Our target was a mercury transporter from Campylobacter, possibly just one domain of it.

Target sequence: MKKLFLSFLCLSSFVLADQTYYLNVKNMNCGGCARNIEKLSNTVATVISMNYDLQTKDVNLTIKDNDDIKKVLNIIEEKGYKVKLKD

Starting nanobody, numbered sequentially along the chain: QVQLQESGGGLVQAGGSLRLSCAASGRTFSIFTMGWFRQAPGKEREFVAAINWIRGTTNYADSVKGRFTISRDNAKNTVYLQMNSLKPEDTAVYYCAASNWVSDLSEFDYWGQGTQVTVSS

Backbone model:
């Protein structure tokens, strides 16, 4: 039971993992900004989830495994947001 | 996590040219801007030039426009600073810098150790 459960979880996680990116958006000052960032991101990627904190300006963005985070970063910068991809 | 190694500094006569290199290694996936700063004795460190890794956009300090050219080699994770028409006032320690910000130039996260450039009259 334990070994089979762990093997199944490892295989499932490896095959199905979407990618979460940790961003900081220095001028995301309101919920409307966050909604706009999500909308823009969805034009170039499939956004699975987006969580944000207006105090820290942090954004946790999950997109499909094969989507390109650099296209997302580019589109939100084009609209005047200043973004950092955290290391 | 990211290491920056400068090379190419040295002594050169006024009017001469010098090319600086900076190689980035380590976890370079989230490096989007690299650039150069310089610090002369008794002065504050100042911005010289930067290049954006996504768009290829360059920015220069007014004091070096037309004389210095920044360029990149993406395959080698390396930036270059071609310095032409050098003047004694270009004498400084030149620092390579790199940033996780996509385009913002007000903050740089990683710094090299510096390379001395000396321009004699």

Everything you will see was computed rather than measured: the complexes are models, and the binding outcomes are predictions drawn from them.

## D104W

We began in the binder's CDR3, where D104 formed a salt bridge with the target's K26. In the presence of D104W, predicted binding appeared greatly diminished. The tryptophan found no lasting partner, and new contacts from the binder's R55 and S103 to the target's E77 did not compensate. Giving up a negative charge beside a lysine was the likely cost.

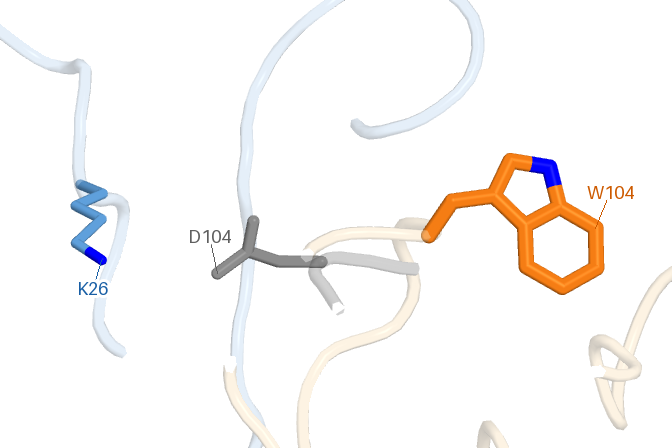
D104W beside the target's K26, with the old side chain gray, the new one orange and target residues blue. The close-ups each come from a single predicted structure, whose polar contacts are dashed; the text counts only contacts that most of the models share.

## N100Y

Nearby, the binder's N100 rested against the target's K84 and hydrogen-bonded, backbone to backbone, with L85. In silico, N100Y lowered the expected affinity sharply. No reliable complex emerged, perhaps because a bulky ring could not fit where the backbones came so close.

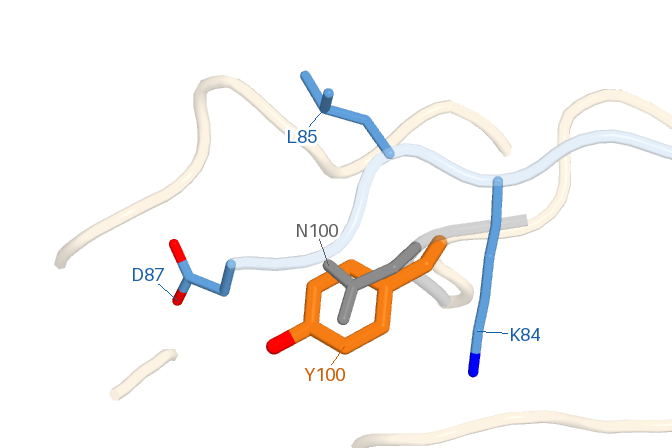
N100Y with the target's K84, L85 and D87.

## I54F

Over in CDR2, I54 only grazed K70 and N74 on a target helix. With I54F in place, the binder was predicted to outbind the running best. The phenylalanine packed against both residues, probably because its ring reached farther and offered a broader surface. We carried I54F forward.

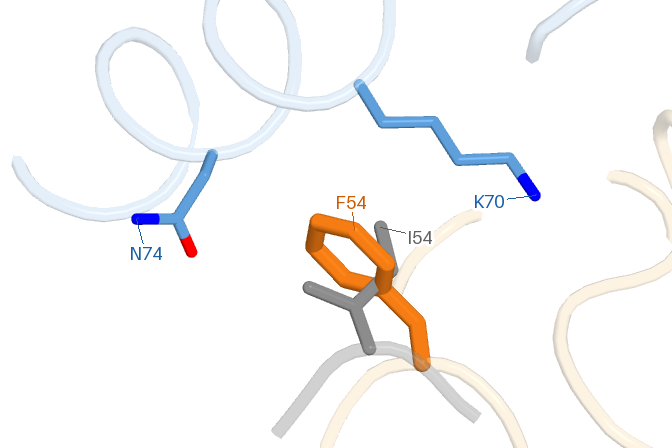
I54F with the target's K70 and N74.

## F108Y

Back in CDR3, F108 had no sustained contact with the target. In the presence of F108Y, modelled binding appeared diminished. The tyrosine made no lasting contact either, while the target's K26 traded a hydrogen bond from the binder's S106 for a salt bridge with E107. These contacts did not readily explain the decline.

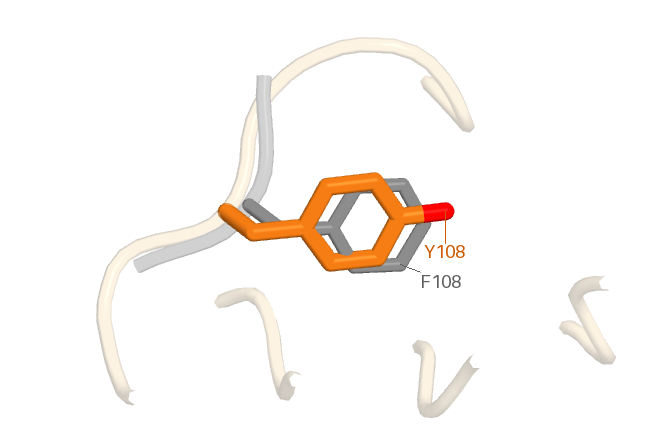
F108Y, with no target residue near enough to draw.

## Y110A

At the end of CDR3, Y110 hydrogen-bonded to the target's D87. In silico, Y110A left predicted affinity about where it was. Alanine lost the bond, but the binder's S30 formed one with D87, which may have covered the loss. We kept the tyrosine.

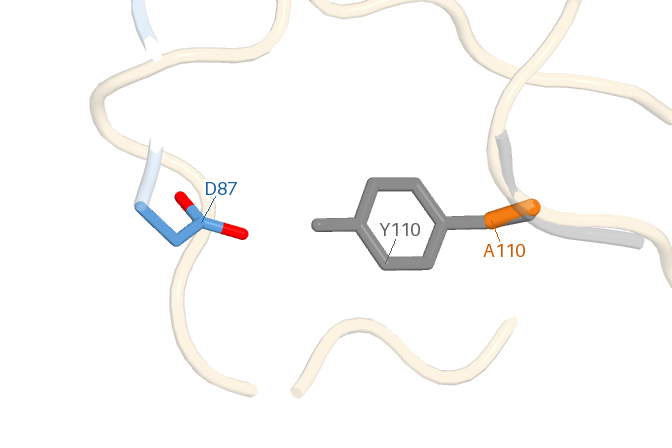
Y110A with the target's D87.

## W101G

The binder's W101, also in CDR3, lay across the target's N24, K26, K82, V83 and K84. With W101G in place, the model had the binder falling far short of the running best. It could not be placed with confidence. Glycine removed the whole ring and added flexibility, so the loop probably lost an anchor.

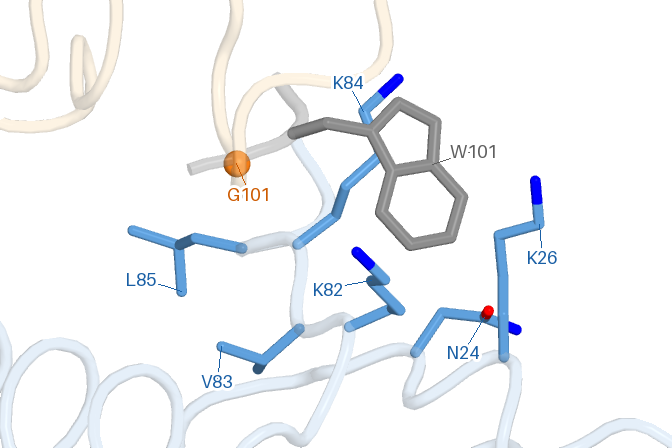
W101G with the target's N24, K26 and K82 through L85.

## R27H

In CDR1, R27 just brushed the target's D87. In the presence of R27H, predicted binding appeared essentially unaffected. Histidine packed against D87 and hydrogen-bonded to it, yet this brought no clear gain, perhaps because water competes well for a loop aspartate. Arginine stayed.

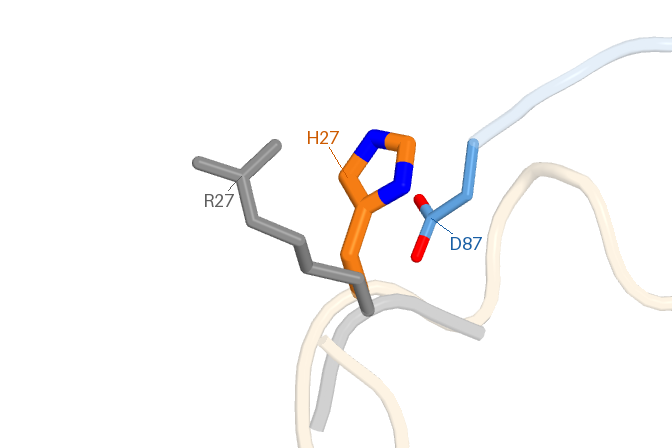
R27H with the target's D87.

## W101K

We returned to the binder's W101, spread over the target's N24, K26 and K82 through K84. In silico, W101K cut the expected affinity severely. Again there was no trustworthy pose. A positive charge among lysines was probably unwelcome, but together with glycine, the result suggested that the broad ring itself mattered.

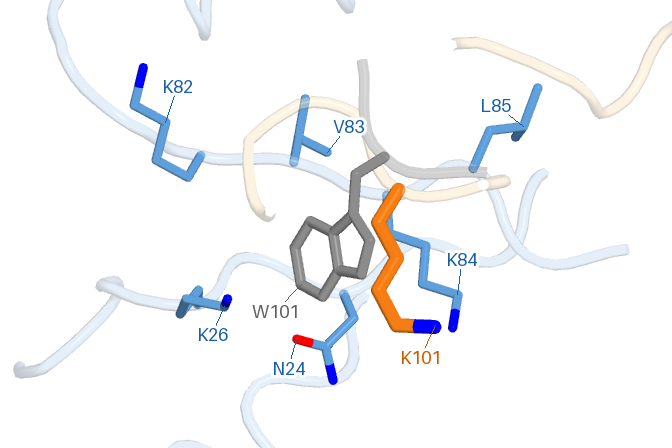
W101K, laid onto the earlier design's pose, with the target's N24, K26 and K82 through L85.

## N52S

In CDR2, N52 made no persistent contact with the target. With N52S in place, the binder appeared in the model to outperform the running best. Serine made none either, but its neighbours shifted. The binder's W53 now packed on the target's K70 and N74, F54 left K70 and gained E77, and R55 lost a hydrogen bond to N74. The smaller residue may have let the loop settle its rings along the helix. N52S joined I54F in the running best.

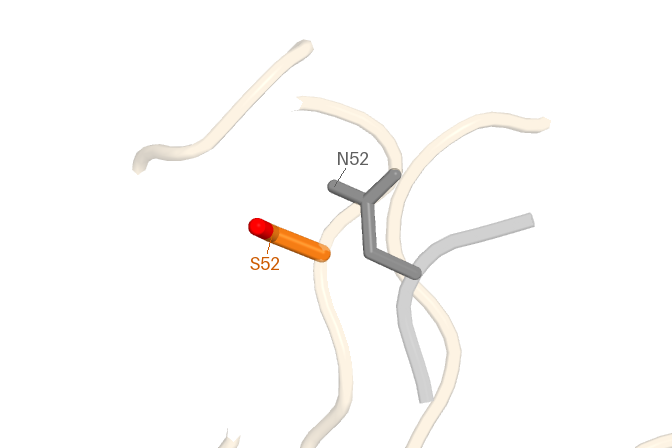
N52S, with no target residue within drawing range.

## W53Q

Next door, the binder's W53 was now leaning on the target's K70 and N74. In the presence of W53Q, computed binding appeared much weaker. Glutamine only skimmed K70. The binder's F54 moved from the target's E77 and E78 to K70 and L73, and R55 regained its bond to N74. The tryptophan ring had probably both covered the helix and kept its neighbour in position.

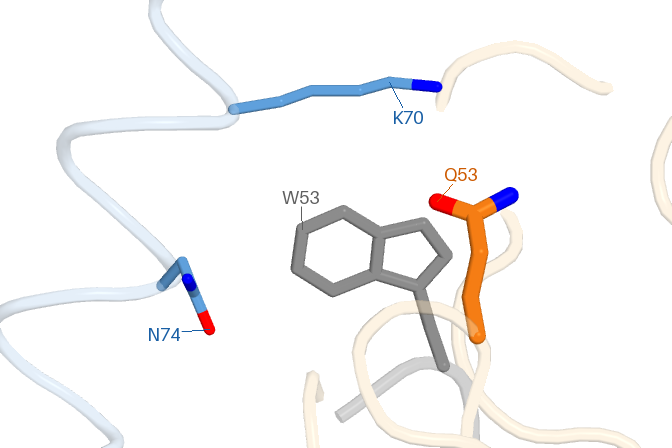
W53Q with the target's K70 and N74.

## F32I

In CDR1, F32 nestled against the target's K70, L73 and L85. In silico, F32I brought a steep fall in predicted affinity. The model settled on no dependable arrangement. Isoleucine is hydrophobic too, so this patch apparently needed the shape and reach of phenylalanine.

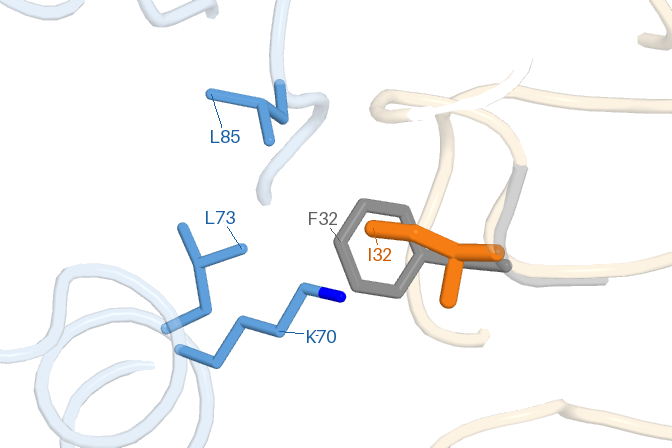
F32I with the target's K70, L73 and L85.

## E107L

In CDR3, E107 had only a glancing contact with the target's K84. With E107L in place, the binder was expected to underperform the running best. Leucine hardly reached the target's K26, and the binder's S106 lost its hydrogen bond to that lysine. Even without a steady salt bridge, the glutamate's charge may have suited this positive surface.

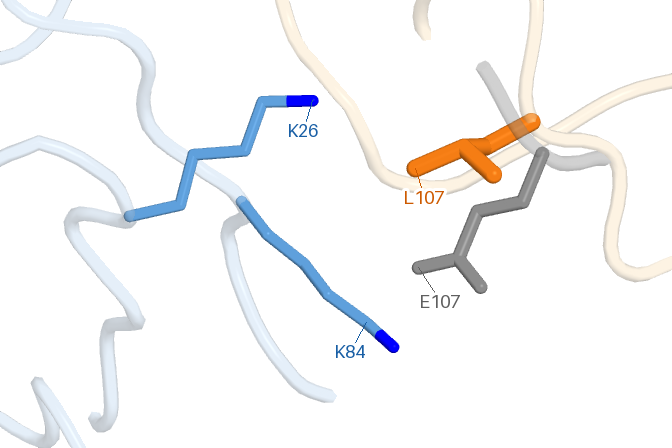
E107L with the target's K26 and K84.

## F54I

The binder's F54 now lay along the target's N74, E77 and E78, and F54I restored the original residue while keeping S52. In its presence, predicted binding appeared greatly reduced. Isoleucine packed only on N74, and the binder's W53 lost its own contact there. The benefit of the rearranged loop thus seemed to depend on the phenylalanine.

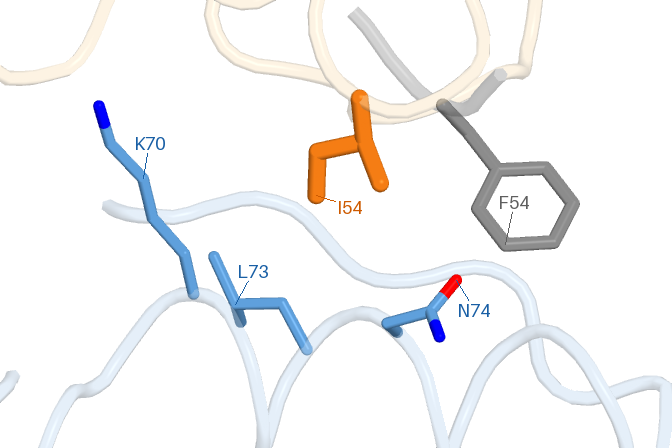
F54I with the target's K70, L73 and N74, the old binder laid onto the new pose.

## F54P

F54P replaced that same CDR2 ring, which spanned the target's N74, E77 and E78. In silico, it lowered the expected affinity, though less than isoleucine had. Proline also kept only N74, again suggesting a lack of reach. The binder's S103 lost its bond to the target's K82, but F29 gained a backbone hydrogen bond to K70, and R55 and S103 made new contacts with E77, perhaps softening the loss.

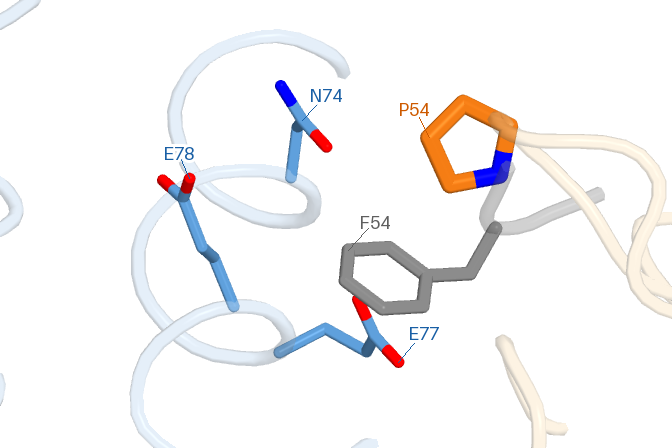
F54P with the target's N74, E77 and E78.

## D109Y

In CDR3, D109 formed a salt bridge with the target's K84. With D109Y in place, the binder was predicted to trail the running best. Tyrosine hydrogen-bonded to K84, and the binder's N100 gained a bond to the target's L85 backbone. Neutral bonds apparently could not replace the charge pair.

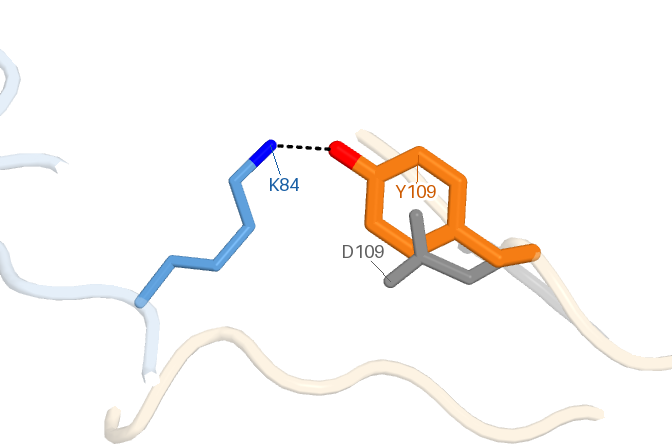
D109Y with the target's K84.

## S106N

In the same loop, S106 hydrogen-bonded to the target's K26. In the presence of S106N, modelled binding appeared about the same. Asparagine made no stable contact, but the binder's E107 formed a salt bridge with K26, plausibly standing in. We stayed with serine.

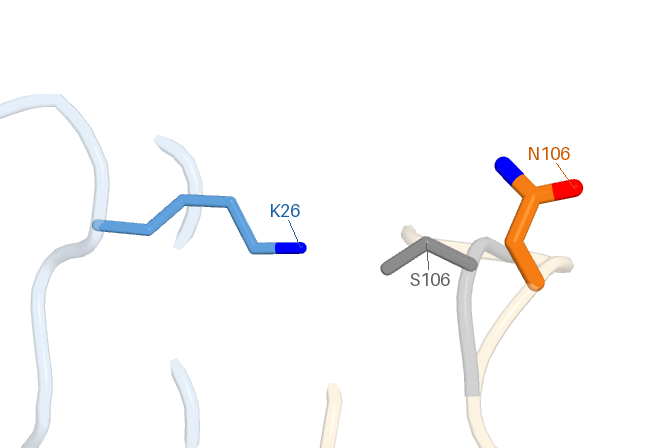
S106N with the target's K26.

## F29L

In CDR1, F29 sat against the target's I69, K70 and L85. In silico, F29L lowered predicted affinity by a wide margin. Leucine lost I69 and made only faint contact with the target's Y21, K70 and L85. It was probably too small to fill this hydrophobic site.

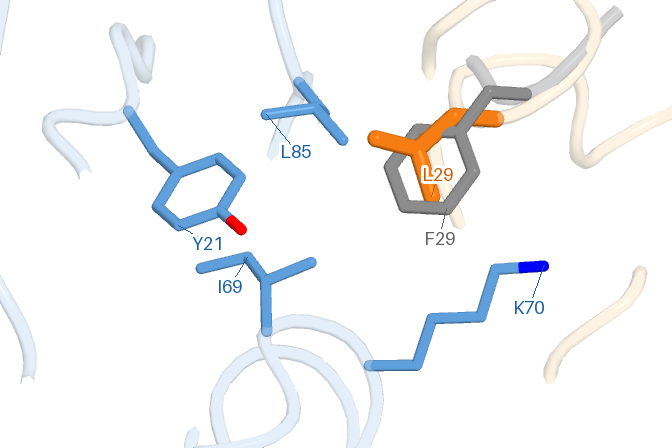
F29L with the target's Y21, I69, K70 and L85.

## F32Y

F32Y added a hydroxyl to the CDR1 ring resting on the target's K70, L73 and L85. With it in place, the binder was computed to fall well below the running best. Tyrosine kept the same partners, and although the binder's S106 lost its bond to the target's K26, the contacts hardly explained so large a drop. The hydroxyl may have been crowded or poorly solvated. As with isoleucine, the site seemed particular about fit.

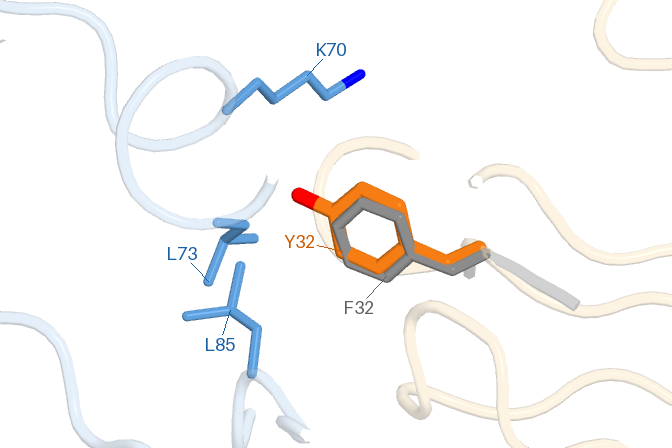
F32Y with the target's K70, L73 and L85.

## W53S

W53S put a small polar residue where the CDR2 tryptophan covered the target's K70 and N74. In its presence, predicted binding appeared sharply diminished. Serine kept no steady hold on the target. Like glutamine, it presumably lacked the surface to cover this stretch of helix.

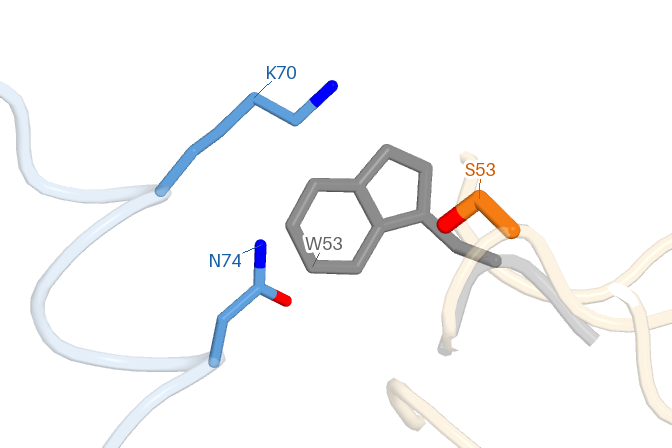
W53S with the target's K70 and N74.

## What the target wanted

The best design overall carried just N52S and I54F. It was predicted to bind far better than the starting nanobody, with a confidently modelled interface.

Final sequence: QVQLQESGGGLVQAGGSLRLSCAASGRTFSIFTMGWFRQAPGKEREFVAAISWFRGTTNYADSVKGRFTISRDNAKNTVYLQMNSLKPEDTAVYYCAASNWVSDLSEFDYWGQGTQVTVSS

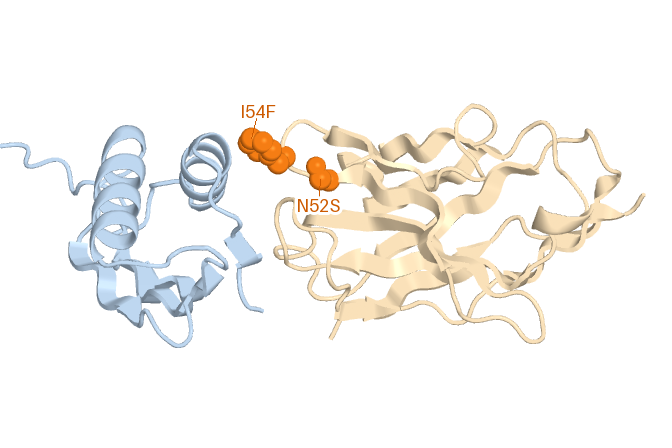
The final complex, with the target pale blue, the binder pale orange and the side chains that differ from the start as orange spheres.

So what should you take away? Above all, the predictions favored well-fitted aromatic rings. The binder's F29 and F32 covered the patch formed by the target's I69, K70, L73 and L85. W53 and F54 lay along the target helix from K70 to E78, helped indirectly by a small serine at binder position 52. W101 spread over the target's N24, K26 and K82 through K84, flanked by the binder's N100 and V102, which paired with the target's backbone at L85 and V83.

The predictions also favored negative charge in CDR3 facing the target's lysines: D104 against K26, D109 against K84, and E107 nearby. Binder positions 27, 106 and 110 tolerated the mutations tried, without benefit.

What they argued against was trading those rings for smaller or non-aromatic side chains, removing those acids, putting a bulky ring at binder position 100, or adding a hydroxyl to F32 or F108.